Target: DUF86 domain-containing protein, from Weissella confusa (the sequence may be one domain of it): MGEKLTNRPALSLILQYIDEANRTGEEARNDFAVFVQTATYYNSISMNIMTIGELVAQLSTNLKNLYTDIPWKQIIGMRNYFAHGYRVMTPADIWETYKSDLPALATVVNRILEETDAELLDAIADGRTHA

Starting design, an antibody Fv with a heavy and a light chain, each numbered sequentially: VH: EVQLVQSGAEVKKPGASVKVSCKASGYTFTRYFIYWVRQAPGQGLEWIGEILPQNGITNFNEKFKSRATLTVDTSTSTAYLELSSLRSEDTAVYYCARGAPGAYWGQGTLVTVSS VL: DIQMTQSPSSLSASVGDRVTITCKASQNIDDSVAWFQQKPGKAPKGLIRSASILESGVPSRFSGSGSGTDFTLTISSLQPEDFATYYCQQHDYRPRTFGQGTKVEIK

Every structure and every outcome below is computed, not measured: the effect of each mutation is inferred from how a structure prediction model rates the interface, and whether any of these designs really binds is unknown.

## Light D92G with light Y93G

Q: The starting design is the current lead. Is the mutant carrying light D92G and light Y93G worth pursuing for binding?

A: No, it is predicted to bind far worse, and the lead stays. In the lead, light Asp92 packs against target Lys73, hydrogen-bonds to its backbone with the side chain, and pairs backbone to backbone with target Gln74. Light Tyr93 packs on the same two residues. The mutant has no reliable modelled placement, so its new contacts can't be read. Glycine has no side chain, so losing both the acid and the ring probably hurts, but the pair can't be separated.

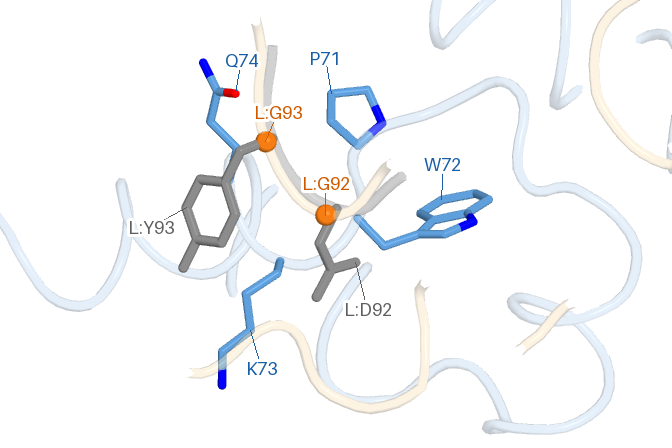
Light D92G and Y93G near target Pro71, Trp72, Lys73 and Gln74, with the old side chains gray, the new residues orange and the target blue, laid onto the earlier design's pose. Throughout, dashed lines are the polar contacts of just the one model drawn; the text follows the consensus of the predictions, so the two can differ.

## Heavy P101I with light D92F

Q: In terms of binding, is the mutant with heavy P101I and light D92F an improvement or a regression over the current lead?

A: A regression, and a large one by prediction; neither mutation is kept. Heavy Pro101 only grazes target Leu66 and Arg111, while light Asp92 makes the contacts with Lys73 and Gln74 described above. The model finds no trustworthy arrangement for the mutant. One likely reason is that phenylalanine gives up the negative charge that suits a lysine, though the heavy-chain change may contribute.

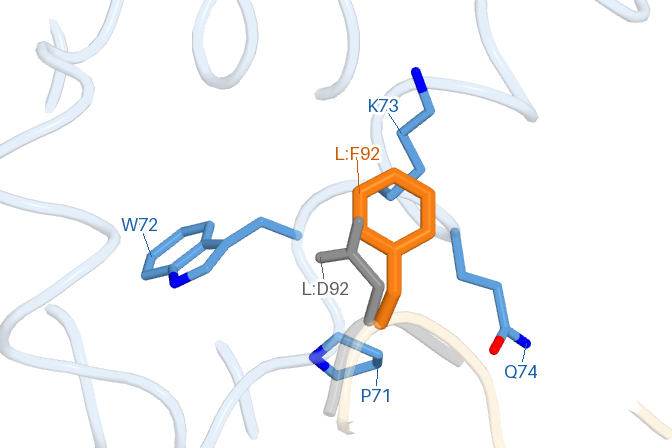
Light D92F near target Pro71, Trp72, Lys73 and Gln74, laid onto the earlier design's pose.

## Heavy T58I with light S50Y

Q: Would the mutant with heavy T58I and light S50Y bind the target better or worse than the current lead?

A: Worse than the lead, by a wide predicted margin, so the lead is unchanged. Heavy Thr58 has only a marginal contact with target Ser100. Light Ser50 does more: its side chain hydrogen-bonds to the backbone of target Asn65 and packs against that residue. The mutant's pose is too uncertain to show what replaces this. Tyrosine is much bulkier than serine and may not fit where Ser50 sits, but the two mutations are not tested apart.

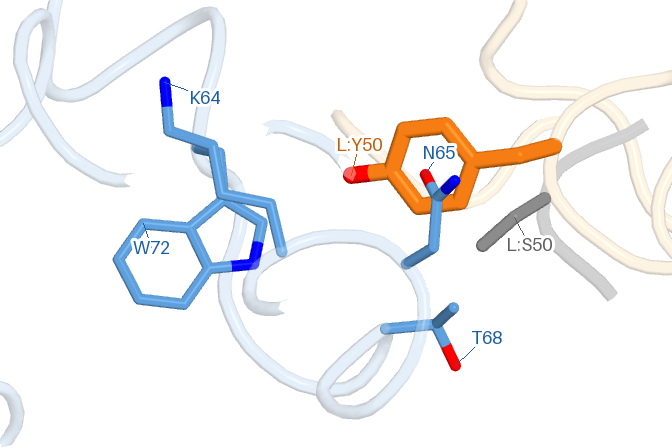
Light S50Y near target Lys64, Asn65, Thr68 and Trp72.

## Heavy L52F with light D30S

Q: Does combining heavy L52F with light D30S sacrifice binding strength?

A: Yes, much of the predicted strength is sacrificed, and both mutations are dropped. Heavy Leu52 packs on target Ala104 and Thr107. Light Asp30 packs on target Lys73 and forms a salt bridge with it. No dependable interface is modelled for the mutant. Serine is uncharged and cannot keep that salt bridge, which is a plausible cause; the larger ring at heavy 52 could also matter.

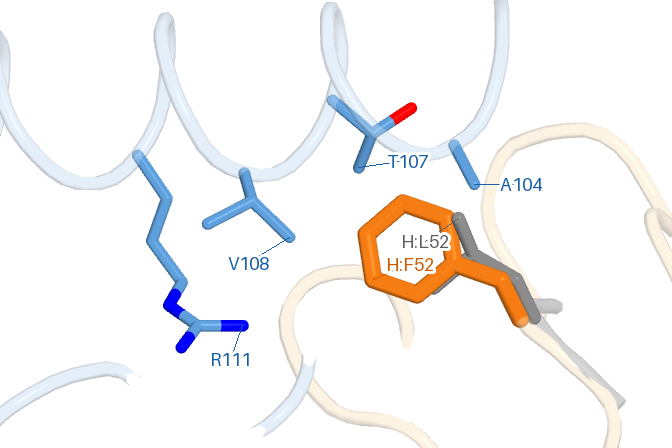
Heavy L52F near target Ala104, Thr107, Val108 and Arg111, laid onto the earlier design's pose.

## Heavy R31G with light R96W

Q: Tell me whether heavy R31G together with light R96W compromises binding.

A: Yes, predicted binding is badly compromised, and the lead stands. Heavy Arg31 packs on target Arg111, hydrogen-bonds to it through its backbone, and forms a salt bridge with target Glu114. The side chain of light Arg96 hydrogen-bonds to the backbone of target Thr68 and Asp69. The model can't place the mutant with confidence. Glycine cannot supply the charge that meets Glu114, so that loss probably counts, but the share owed to light Trp96 is unknown.

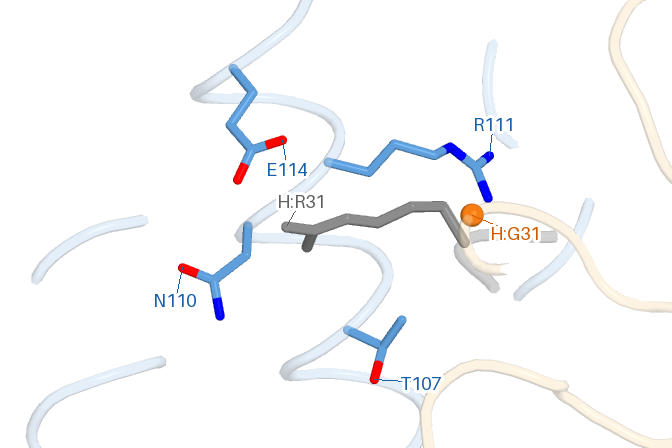
Heavy R31G near target Thr107, Asn110, Arg111 and Glu114, laid onto the earlier design's pose.

## Heavy R31K with heavy A100S

Q: Tell me what heavy R31K plus heavy A100S does to affinity for the target.

A: It raises the predicted affinity, and this mutant becomes the current lead. Heavy Lys31 keeps every contact Arg31 had with target Arg111 and Glu114. Heavy Ala100 packs on target Thr68 and hydrogen-bonds through its backbone to Arg111; Ser100 keeps both, adds packing on Tyr67, and its side chain hydrogen-bonds to the backbone of Leu66 and Thr68. The added hydroxyl probably helps, though the mutations arrive together.

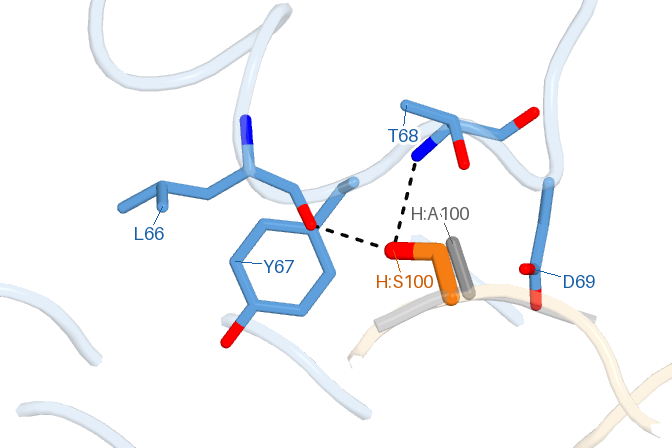
Heavy A100S near target Leu66, Tyr67, Thr68 and Asp69.

## Heavy Y35R with light H91Q

Q: Is the mutant with heavy Y35R and light H91Q worth pursuing for binding?

A: No, the prediction is far weaker binding, and neither mutation is carried forward. Heavy Tyr35 has slight contact with target Thr68 and Asp69, and light His91 packs on Thr68. The mutant yields no settled pose to compare. Both changes remove an aromatic ring, and that may cost packing around Thr68, but the contacts alone don't explain so large a drop.

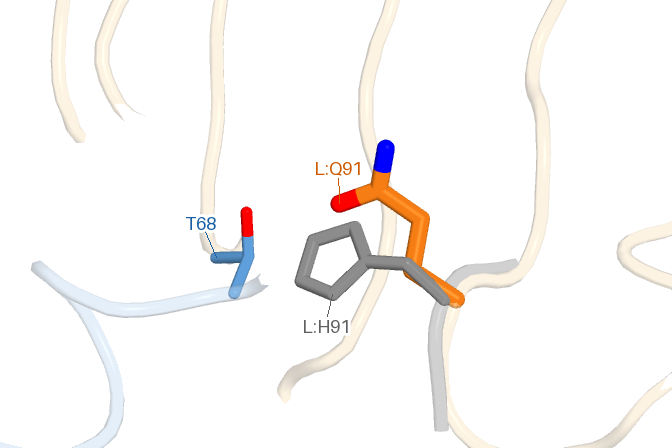
Light H91Q near target Thr68, laid onto the earlier design's pose.

## Heavy F33R with heavy Q54V

Q: In terms of binding, is the mutant with heavy F33R and heavy Q54V an improvement or a regression over the current lead?

A: A regression, again predicted to be large; the lead is kept. Heavy Phe33 packs on target Asp69, and heavy Gln54 packs on target Thr107. The modelled interface is lost as a readable structure. Arginine swaps an aromatic surface for a charged chain, which may spoil the packing there, although valine at 54 also removes a polar group and could share the blame.

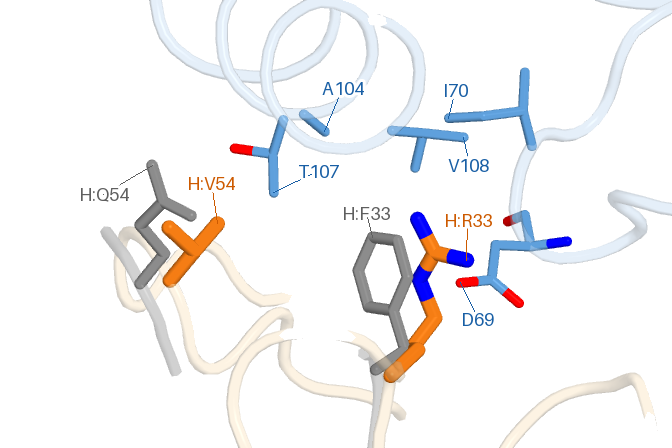
Heavy F33R and Q54V near target Asp69, Ile70, Ala104, Thr107 and Val108, laid onto the earlier design's pose.

## Heavy G99R

Q: Would the heavy G99R mutant bind the target better or worse than the current lead?

A: Better than the lead, by prediction, and it takes over as the lead. This mutation is alone, so the gain belongs to it. Its direct contacts are thin: heavy Gly99 lightly touches target Asp69, and Arg99 lightly touches Thr68 and Asp69. Elsewhere, heavy Ser100 now packs on Asp69, and light Ser50 gains a further hydrogen bond to Asn65. A positive charge near an aspartate may be favorable, but the contacts explain the gain only in part.

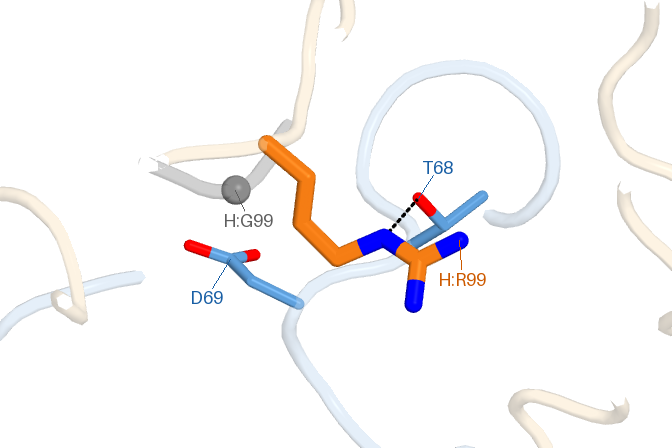
Heavy G99R near target Thr68 and Asp69.

## Heavy I57V with light D31E

Q: Does the mutant with heavy I57V and light D31E sacrifice binding strength?

A: No, predicted strength improves, and both mutations enter the lead. Heavy Ile57 packs on target Ser100, Pro103 and Ala104, whereas the smaller Val57 packs on Ser100 only. Light Asp31 hydrogen-bonds to target Asn65; Glu31 merely skims Thr61. Light Ser50 also loses its extra bond to Asn65, while heavy Asn55 gains a side-chain hydrogen bond to the backbone of Pro103. That new bond may help offset the losses, but the contacts don't clearly account for the gain.

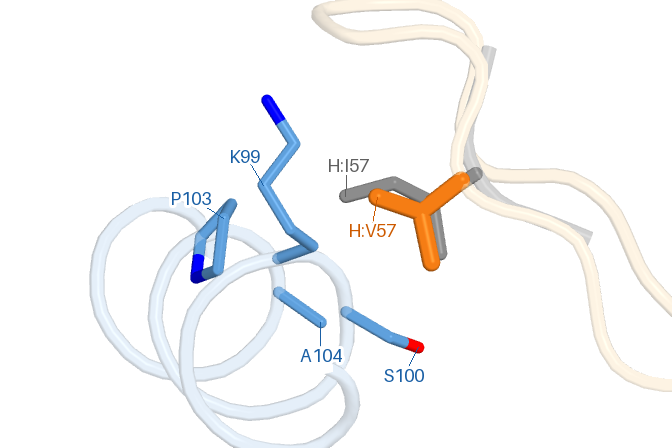
Heavy I57V near target Lys99, Ser100, Pro103 and Ala104.

## Heavy S100F with light D92W

Q: Tell me whether heavy S100F with light D92W compromises binding.

A: Yes, the computed binding is severely compromised, and the lead holds. Heavy Ser100 hydrogen-bonds to the backbone of target Leu66 and Thr68, packs on Tyr67, Thr68 and Asp69, and bonds through its own backbone to Arg111. Light Asp92 still holds Lys73 and Gln74. No firm pose emerges for the mutant. Both new side chains are large and aromatic where small or acidic ones sat, a probable mismatch that can't be assigned to either position alone.

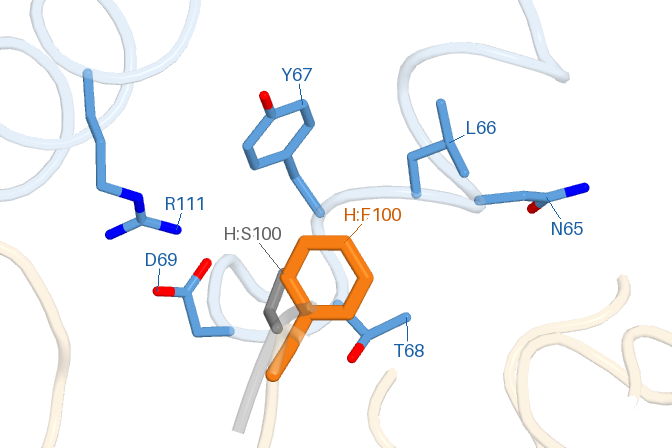
Heavy S100F near target Asn65, Leu66, Tyr67, Thr68, Asp69 and Arg111, laid onto the earlier design's pose.

## Light D30N with light R94A

Q: Tell me what light D30N plus light R94A does to affinity for the target.

A: It lowers the predicted affinity sharply, so neither mutation is adopted. Light Asp30 packs on target Lys73 and forms a salt bridge with it. Light Arg94 packs on Pro71, forms a salt bridge with Asp101, and hydrogen-bonds through its backbone to Gln74. The mutant's placement is unreliable. Asparagine and alanine are both uncharged, so neither salt bridge can form, a likely but unseparated pair of losses.

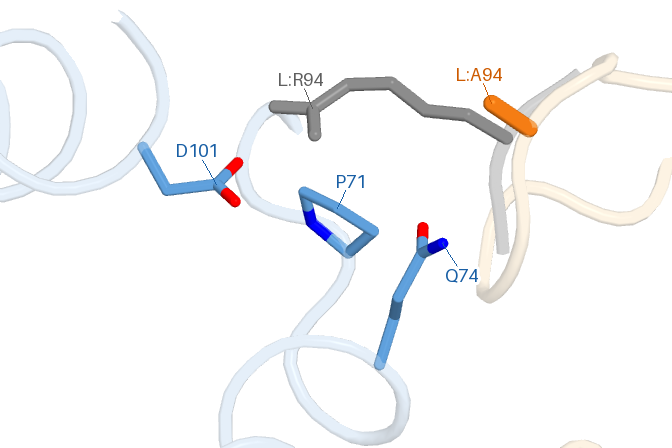
Light R94A near target Pro71, Gln74 and Asp101, laid onto the earlier design's pose.

## Light I53T with light R96V

Q: Is the mutant with light I53T and light R96V worth pursuing for binding?

A: No, it is predicted to bind worse, and the lead remains. Light Ile53 packs on target Asn65, but Thr53 has no lasting contact. Light Arg96 hydrogen-bonds with its side chain to the backbone of Thr68 and Asp69, and Val96 also loses touch with the target. Light Arg94 trades its salt bridge with Asp101 for a hydrogen bond to the backbone of Asp69. Valine has no polar group to replace arginine's bonds, which probably contributes.

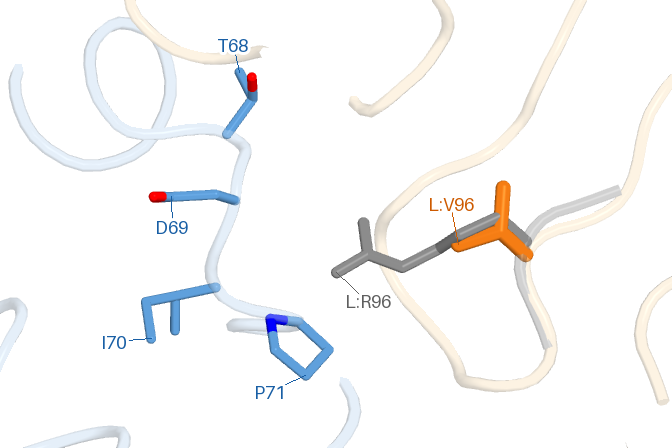
Light R96V near target Thr68, Asp69, Ile70 and Pro71.

## Heavy P101S with light R96W

Q: In terms of binding, is the mutant with heavy P101S and light R96W an improvement or a regression over the current lead?

A: An improvement, by prediction, and both mutations join the lead. Heavy Pro101 has no steady target contact, and Ser101 just brushes Leu66. Light Arg96 gives up its bonds to the backbone of Thr68 and Asp69, while Trp96 packs on Pro71. Light Asn28 gains a backbone hydrogen bond to Lys73, and light Asp92 exchanges its bond to the Lys73 backbone for a salt bridge with that lysine. Heavy Ser100 loses its contacts with Thr68. Tryptophan's broad aromatic surface suits a proline, a likely part of the gain.

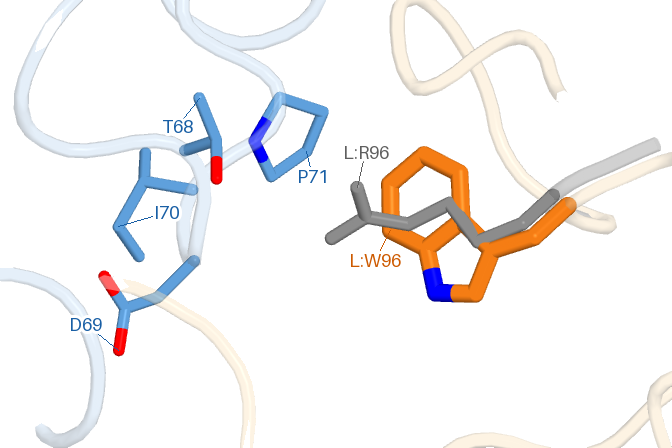
Light R96W near target Thr68, Asp69, Ile70 and Pro71.

## The final design

The last mutant is the overall best, predicted to be far better than the starting design, with a confidently modelled interface. It carries heavy R31K, I57V, G99R, A100S and P101S, and light D31E and R96W.

Final design: VH: EVQLVQSGAEVKKPGASVKVSCKASGYTFTKYFIYWVRQAPGQGLEWIGEILPQNGVTNFNEKFKSRATLTVDTSTSTAYLELSSLRSEDTAVYYCARRSSGAYWGQGTLVTVSS VL: DIQMTQSPSSLSASVGDRVTITCKASQNIDESVAWFQQKPGKAPKGLIRSASILESGVPSRFSGSGSGTDFTLTISSLQPEDFATYYCQQHDYRPWTFGQGTKVEIK

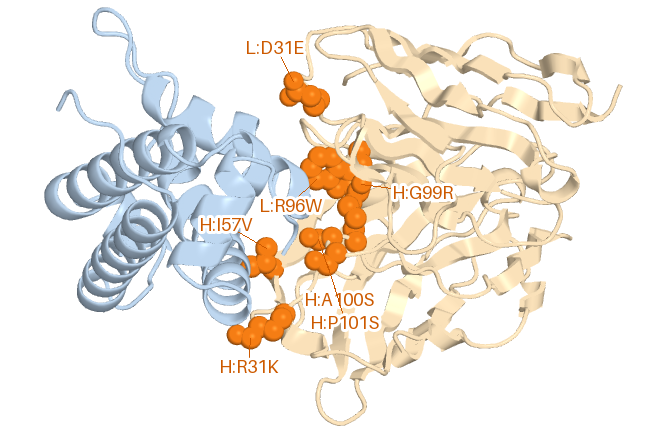
The whole final complex, with the target pale blue, the binder pale orange, and the side chains that differ from the start shown as orange spheres.

## What this target wants from a binder

Q: Which positions carry the interface, and what does each need?

A: On the light chain, the predictions favor acids at 30 and 92, facing target Lys73. Every uncharged replacement tried there falls far behind, though always alongside a second mutation. Tyr93 and Arg94 are best left alone on similar evidence, and so are Ser50, Ile53 and His91. Position 96 accepts tryptophan in the final design, packing on Pro71; the same residue appears in an earlier failure beside heavy R31G, so its surroundings may matter.

On the heavy chain, position 31 favors a positive charge near target Glu114: lysine is accepted, while glycine appears in a failed pair. Position 100 favors a small residue, with serine in an improved mutant and phenylalanine in a failed one. Arginine at 99 is the one gain credited to a single mutation. Phe33, Leu52 and Gln54 pack along Asp69, Ala104 and Thr107, and their replacements all sit in failed pairs. Valine is accepted at 57.

Q: What should be avoided?

A: The predictions disfavor removing charge opposite Lys73, and they caution against bulky aromatics at light 50 or heavy 100. Because most mutations are tested in pairs, these are leanings to test, not rules.